Reshaping a minibinder against an MPN domain-containing protein

A leucine midway along the target's first strand sits at the heart of this binding site. The 70-residue minibinder pairs a strand of its own with each side of that strand and lays a helix over it, surrounding the leucine with nonpolar side chains. The target is an MPN domain-containing protein from Verrucomicrobiota, possibly just one domain of it.

Target sequence: MRIFEAKLTYSLVSPGEAIALNTPALVVAYLNSAFEQSPLQEAFYCVYLDRKNHPLGRHLISLGTATSTLTSPREVFRGAILSGSTGVCLSHNHPSGDPAPSTADIRVTRDLKEAARILDIDLVDHVIVGDVNADPLKVGYFSFHQQGLL

Starting binder: SAGPVIQEDEDGNLSIKQSISQNDDGSGEVDMVLEGDPEVVAEFLADLLKFLNSSFPNYEISITVKERKQ

This is the structural model for those sequences.
Amino acid sequence: MRIFEAKLTYSLVSPGEAIALNTPALVVAYLNSAFEQSPLQEAFYCVYLDRKNHPLGRHLISLGTATSTLTSPREVFRGAILSGSTGVCLSHNHPSGDPAPSTADIRVTRDLKEAARILDIDLVDHVIVGDVNADPLKVGYFSFHQQGLL
Amino acid sequence: SAGPVIQEDEDGNLSIKQSISQNDDGSGEVDMVLEGDPEVVAEFLADLLKFLNSSFPNYEISITVKERKQ
Repeated sequence: MRIFEAKLTYSLVSPGEAIALNTPALVVAYLNSAFEQSPLQEAFYCVYLDRKNHPLGRHLISLGTATSTLTSPREVFRGAILSGSTGVCLSHNHPSGDPAPSTADIRVTRDLKEAARILDIDLVDHVIVGDVNADPLKVGYFSFHQQGLL
Repeated sequence: SAGPVIQEDEDGNLSIKQSISQNDDGSGEVDMVLEGDPEVVAEFLADLLKFLNSSFPNYEISITVKERKQ
């Protein structure tokens, strides 16, 4: 086996909106354009955060089918490890518009929190995006952190 | 600080150790030590650069690599 030394450097060359994503509503706003690309399918995103919760980027982890069958810790956290992010926020939409978590959503989130802990990555929140009109609570999203489930 | 050891290939053909430093202006560096066959290492780095460019569009990202001499 041969040994290589690589250096990755990155710098901001085009300022985006550097608003810290400190609330679930800000996460929803950040991902609004992404979820509009696939409104009839479940899309699962990972948002990469700096130490002050500014978004560094985002990545589509899976599209279609139930989150529990297509989401794995390796795939979710690979981008954070490779990019040097210390925190991530997870988000997916419910095409029905009801943002309440399923049993599978709760189980996957619990498993991903444990994997993040092992990898020394802060799983800041998991935000399920729905529609205010279809949400019985008229909020339009569900935050695992705010509901004490993270 | 050293990051976790990561195996990229499920067959164990690639081993990676990394350390990360990040500046207050959002720039940073990742130093990687990769052990594997040259073609596997090259493919990993090419895929990484492609992934990072698509995931972080507001960033300029570069990777340089050299083989550690025996």

The leucine is target L8, and the flanking strands are binder strands 3 and 4. Each mutant is made from the working design, the best binder so far, and compared with it. Residues belong to the binder unless labelled as the target's. All structures and binding changes here are computed, not measured.

For the mutant with Q18F, E29R, Y59F and T64Y, predicted affinity declines sharply. In the working design, E29 on strand 3 forms a salt bridge with target K7, and Y59 on strand 4 rests against target Y10, S11, L12 and L56. Arginine may repel that lysine, but the mutant cannot be placed reliably, and no single substitution can be blamed.

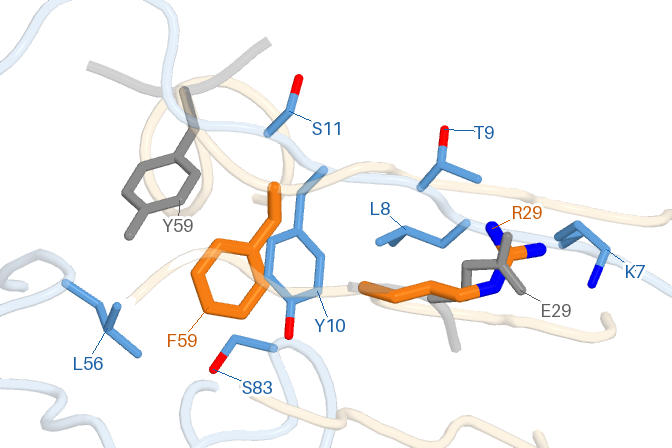
Y59F and E29R overlaid on the earlier pose near target K7, Y10 and L56, with old side chains gray, new ones orange and target residues blue. In every panel, a dashed line is a polar contact in that particular model; the text follows the consensus of the predictions, so the two can differ.

The binder with E8Q, D37E, Y59T and R68M is a weaker predicted hit than the working design. Its position on the target is uncertain. Methionine cannot keep the salt bridge from loop residue R68 to target E5, and threonine probably covers less surface than the Y59 ring. The starting binder stays in place.

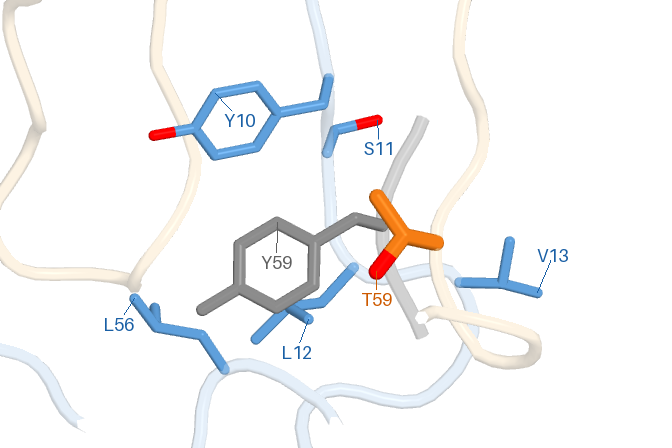
Y59T beside target Y10, S11, L12 and L56.

With G3R, Q7W, D9E and K66R, predicted binding improves. On strand 4, R66 keeps the backbone hydrogen bond to target E5 and adds a salt bridge, a pairing that suits arginine's broad charged tip. On strand 1, E9 grazes target R78, while R3 and W7 find no lasting partner. Meanwhile E10 loses its bridge to target R74, and Q18 its hydrogen bond to target I81. The new bridge may contribute, though it is not tested alone. All four substitutions enter the working design.

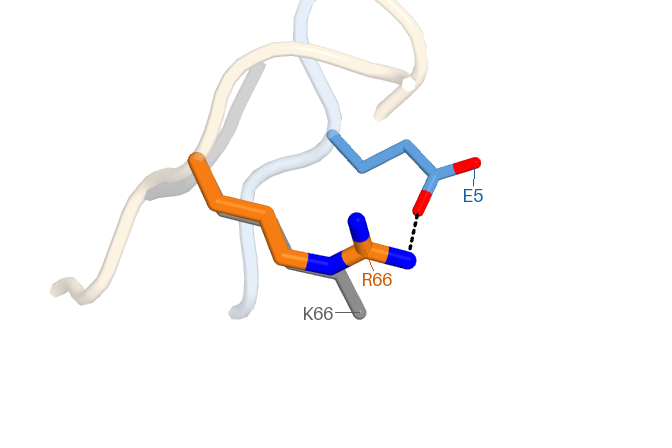
K66R beside target E5, with the old binder laid onto the new pose.

For the S55F and R66K mutant, predicted affinity declines. S55, at the end of the helix, hydrogen-bonds to target H59 and the backbone of target R58. Phenylalanine is much bulkier and has no hydroxyl, while R66K restores the lysine that lacked a bridge to target E5. Either could matter, but there is no dependable structure to check.

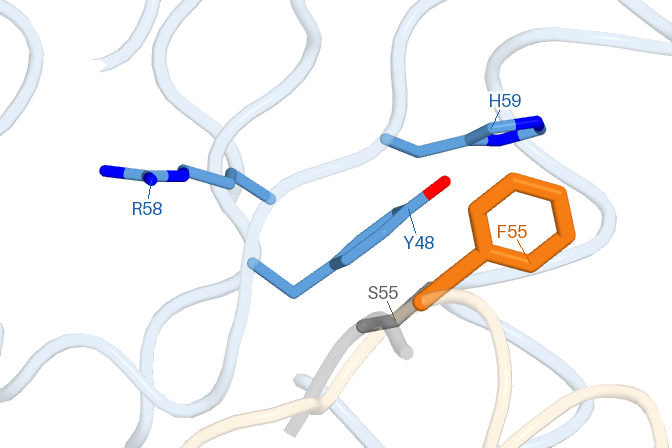
S55F near target Y48, R58 and H59.

The binder with F51Y and S62R is predicted to be comparable to the working design. In the helix, Y51 still lies against target H59 and G79, and adds hydrogen bonds to target Y48 and the target G79 backbone. On strand 4, R62 keeps its backbone pairing with target T9 but loses serine's side-chain bond. These effects may cancel or may each be small. Neither substitution is kept.

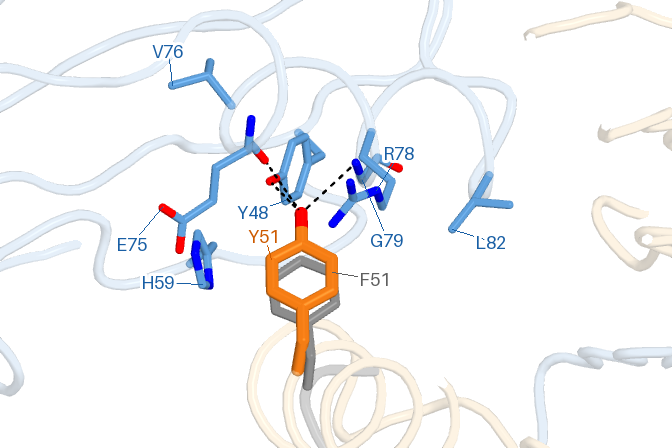
F51Y among target Y48, H59, R78 and G79.

In the case of N58Y and R66P, predicted binding is essentially unaffected. Y58 retains the loop's backbone bonds to target V13 and S14, reaches target P15 and G16, and hydrogen-bonds to target E17. Proline, with neither a charge nor a backbone NH, gives up both bonds to target E5, and V65 loses its packing. The loop's gain may offset the strand's loss, and the working design stands.

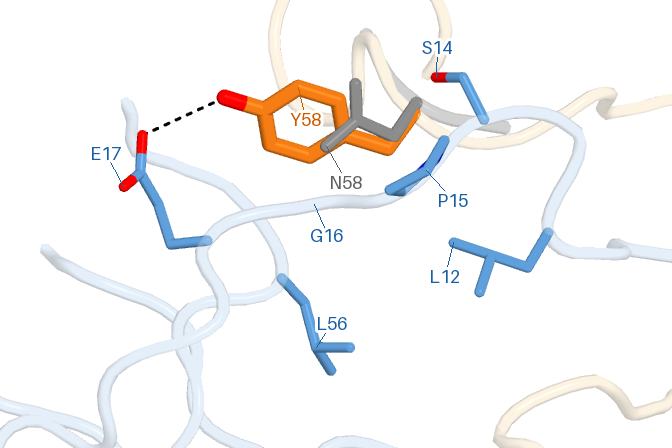
N58Y beside target S14, P15, G16 and E17.

For the mutant with S27V, F44Q, F51W and F56L, modelled affinity declines. V27 still touches target S11, position 44 has little contact to lose, and W51 adds a hydrogen bond to target H59. In the loop after the helix, however, L56 keeps target L56 and S83 while losing the ring's contacts with target Y48 and G57. L48 also leaves target L8. Poorer filling of this surface is a plausible cause.

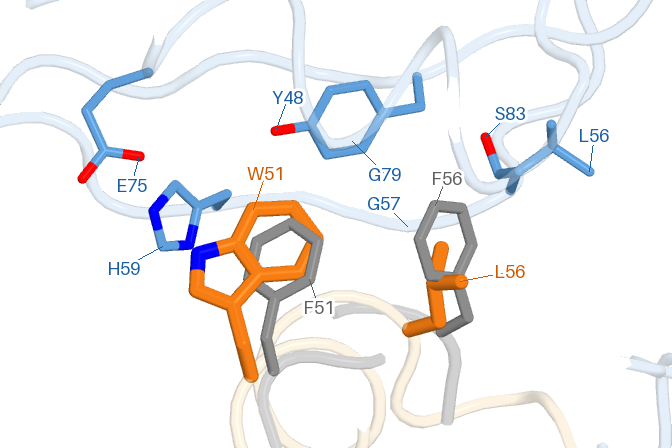
F51W and F56L against target Y48, L56, H59 and S83.

The binder with Q18V and S62N is a comparable hit in the prediction. Position 18 on strand 2 only brushes target L82 either way. N62 holds the backbone pairing with target T9 without the side-chain bond, just as arginine does, which suggests that serine's hydroxyl is dispensable. The working design is unchanged.

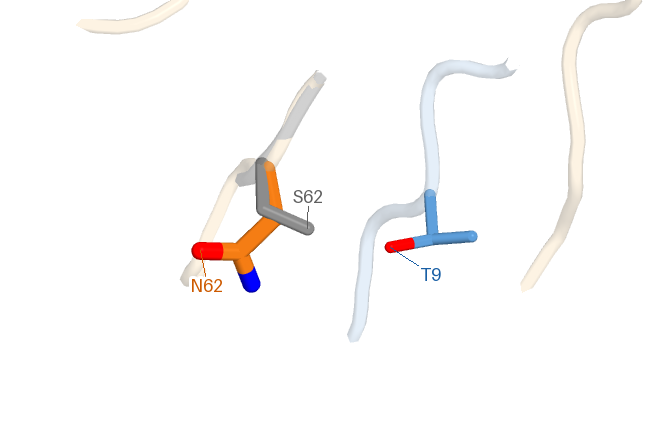
S62N next to target T9.

With I6V, I16V and Q18L, predicted binding improves. Positions 6 and 16, on strands 1 and 2, have no stable contact with the target before or after, and L18 skims target L82 as the glutamine does. The contacts do not explain the gain, which might arise within the binder's own fold. All three substitutions are carried forward.

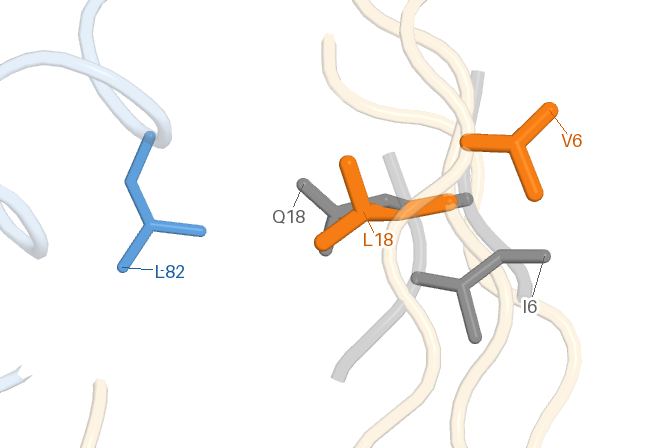
Q18L and I6V, shown with target L82.

For the E9D, V65S and R66K mutant, predicted affinity declines. E9 now bridges to target R74 in the working design, and the shorter aspartate loses that link. On strand 4, S65 keeps target A6 but lacks valine's contact with target F4, and K66 drops the bridge to target E5. Each substitution removes something, so the cost may be shared.

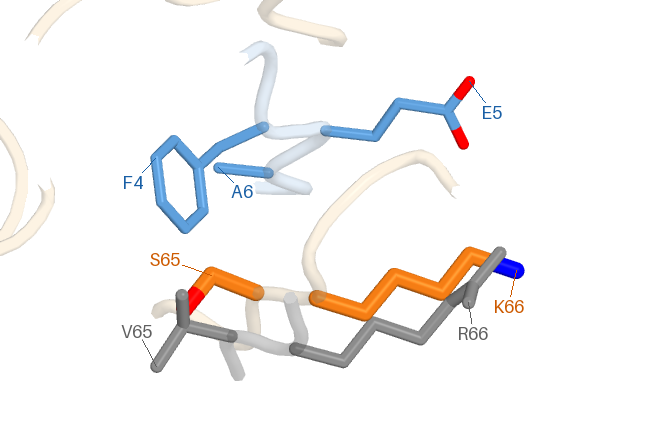
V65S and R66K along target F4, E5 and A6.

The binder with W7I and V65S is a weaker predicted hit than the working design. Serine again loses target F4, consistent with that ring preferring a nonpolar neighbor. Yet W7I cannot be cleared. Although W7 has no persistent contact here and I7 only grazes target R74, the nearby bridge from E9 to that arginine disappears.

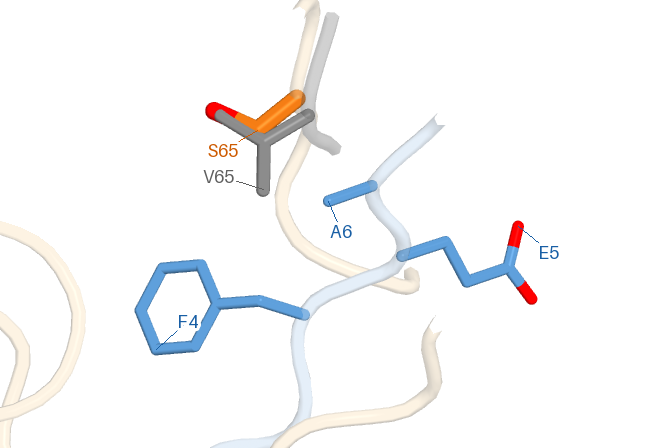
V65S beside target F4, E5 and A6.

With S27I, G36M and I61M, modelled binding suffers. On strand 3, I27 still touches target S11 and M36 still pairs with target R2. On strand 4, M61 keeps target L8 and adds target Y10. The losses lie elsewhere, as I20, L34 and L48 come away from target L82, F4 and L8 respectively. The new side chains may disturb the surrounding fit.

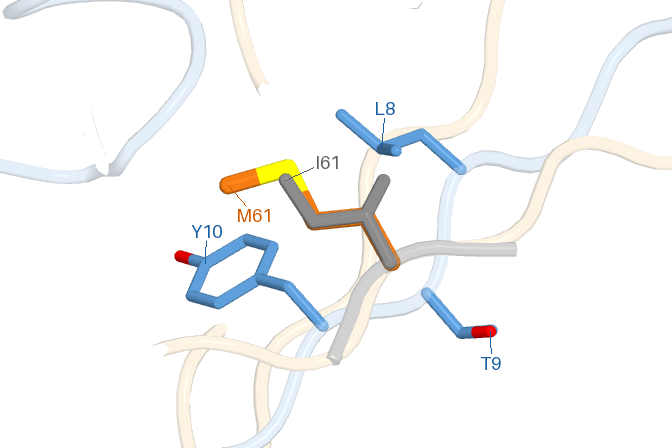
I61M near target L8, T9 and Y10.

For the P4K and I20A mutant, predicted affinity improves greatly. K4, like the proline it replaces, has no regular target partner, and A20 on strand 2 surrenders most of isoleucine's packing against target I81 and L82. Strand 1, however, gains contacts: R3 hydrogen-bonds to the backbone of target D120, V5 meets target I81, and E9 bridges to target R78. Removing proline may regularize that strand, or the small alanine may let it approach the target's helices. Both substitutions join the working design.

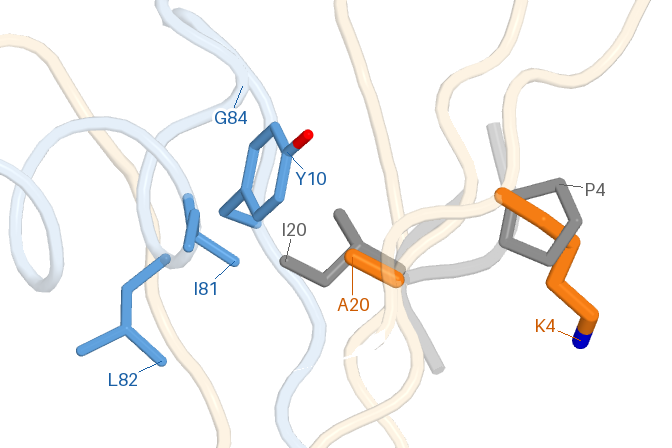
I20A and P4K, shown with target Y10, I81, L82 and G84.

The binder with E9D and F51Q is expected to be a weaker hit than the working design. D9 loses target R74 and R78 despite keeping its charge, again suggesting that reach matters. Q51 touches target H59 and hydrogen-bonds to target R78, but abandons target Y48 and G79. A flexible amide probably covers that patch less well than a flat ring.

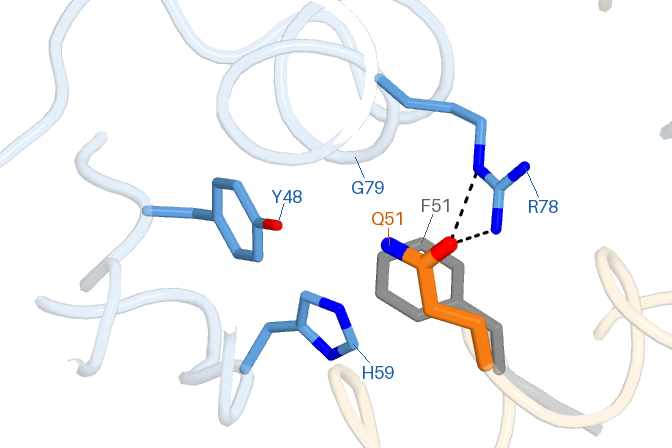
F51Q among target Y48, H59, R78 and G79.

In the case of D31L, E35A and E60D, predicted binding suffers. On strand 3, L31 trades a salt bridge with target K7 for simple packing, and A35 keeps target M1 but no longer reaches target I3. D60 preserves the strand 4 contacts with target S11 and V13, making the strand 3 changes the likelier cause.

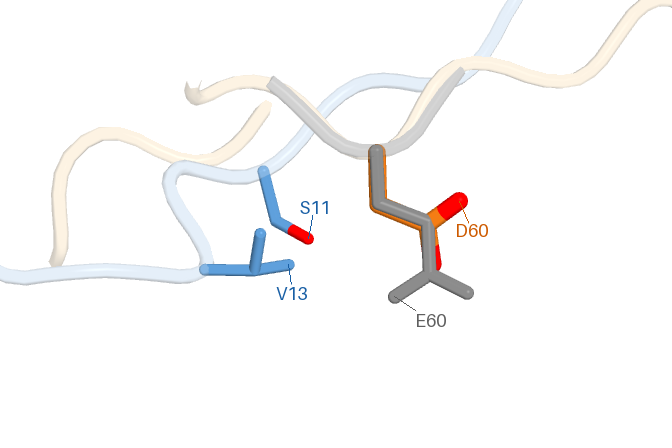
E60D beside target S11 and V13.

For the mutant with R3K, W7E, E9D and E60K, predicted affinity falls steeply. K3 still bonds to the backbone of target D120. W7 by now lies across target R74, I81 and L119, and glutamate retains only the arginine contact. D9 again loses its partners, and K60 leaves target V13. A loosened hold by strand 1 probably accounts for part of the fall.

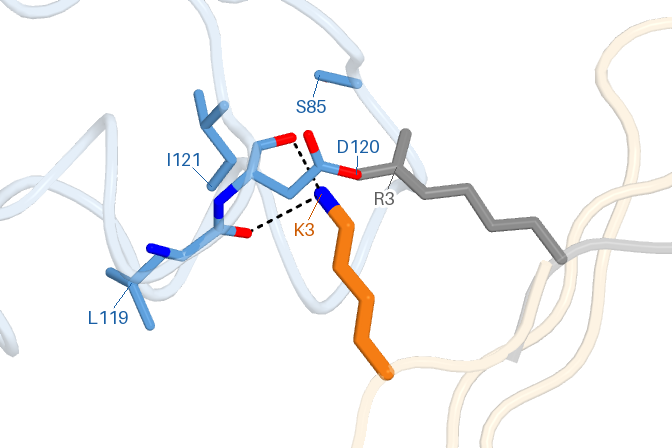
R3K near target L119 and D120, with the old binder laid onto the new pose.

The binder with E29V, Y59T, E60D and E67F is a far weaker predicted hit. V29 and F67 still touch the target but forfeit salt bridges to target K7 and R2 respectively, and D60 loses target V13. Y59 sits against target Y10, L12 and S83 and hydrogen-bonds to that serine's backbone, whereas T59 touches only target S11. Lost charge pairs and lost packing probably add together.

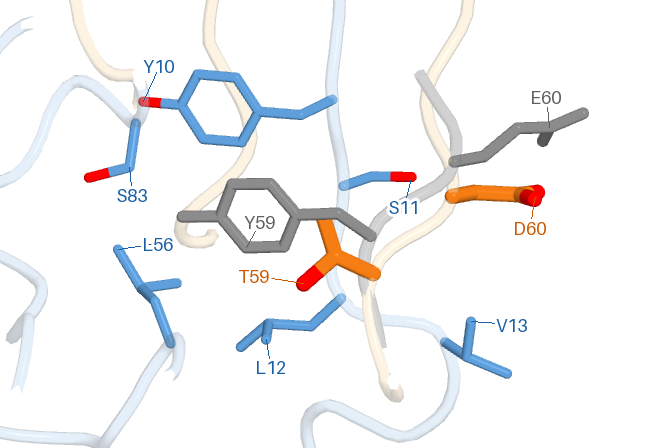
Y59T and E60D near target Y10, S11, L12, V13 and S83.

With R3P, L52K and Y59L, predicted binding suffers badly. P3 loses the bond to target D120, and L59 keeps only target L12 of the tyrosine's partners. In the helix, K52 gains a bond to the backbone of target L82 but brings a charge near the nonpolar target L8, which is likely to be costly. Any of the three may contribute.

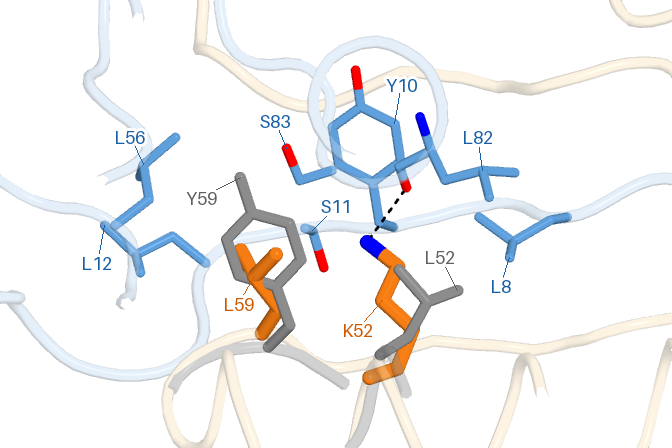
Y59L and L52K near target L8, Y10, L12, L82 and S83.

The best design overall carries G3R, P4K, I6V, Q7W, D9E, I16V, Q18L, I20A and K66R, and is predicted to bind far better than the starting binder.

Final binder: SARKVVWEEEDGNLSVKLSASQNDDGSGEVDMVLEGDPEVVAEFLADLLKFLNSSFPNYEISITVRERKQ

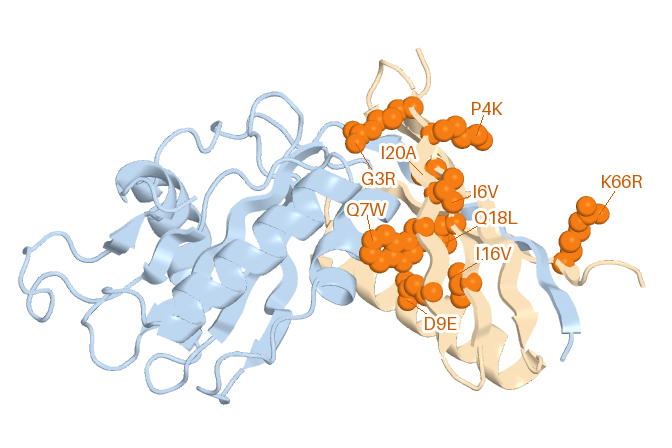
The whole final complex, with the target pale blue, the binder pale orange and side chains that differ from the start as orange spheres.

The predictions favor a binder that pairs its backbone with both edges of the target's first strand. Nonpolar V30, M32, L52, I61 and I63 surround target L8, while L34, V41 and V65 cover target F4. Complementary charges line the same strand: E29 and D31 meet target K7, E67 meets target R2, and R66 and R68 meet target E5. Aromatic rings at 51, 56 and 59 cover the surface around target Y48, H59 and S83, with tyrosine apparently tolerated at 51 and preferred at 59.

Against the target's helices, the predictions favor an engaged strand 1, with a hydrogen-bond donor at 3, tryptophan at 7 and glutamate at 9, an arrangement seen with lysine at 4 and alanine at 20. Position 62 appears permissive. Because every mutant combines substitutions, these preferences remain inferences. They argue against shortening E9, shrinking the aromatic rings, putting polar side chains at 52 or 65, and exchanging salt bridges for nonpolar contact.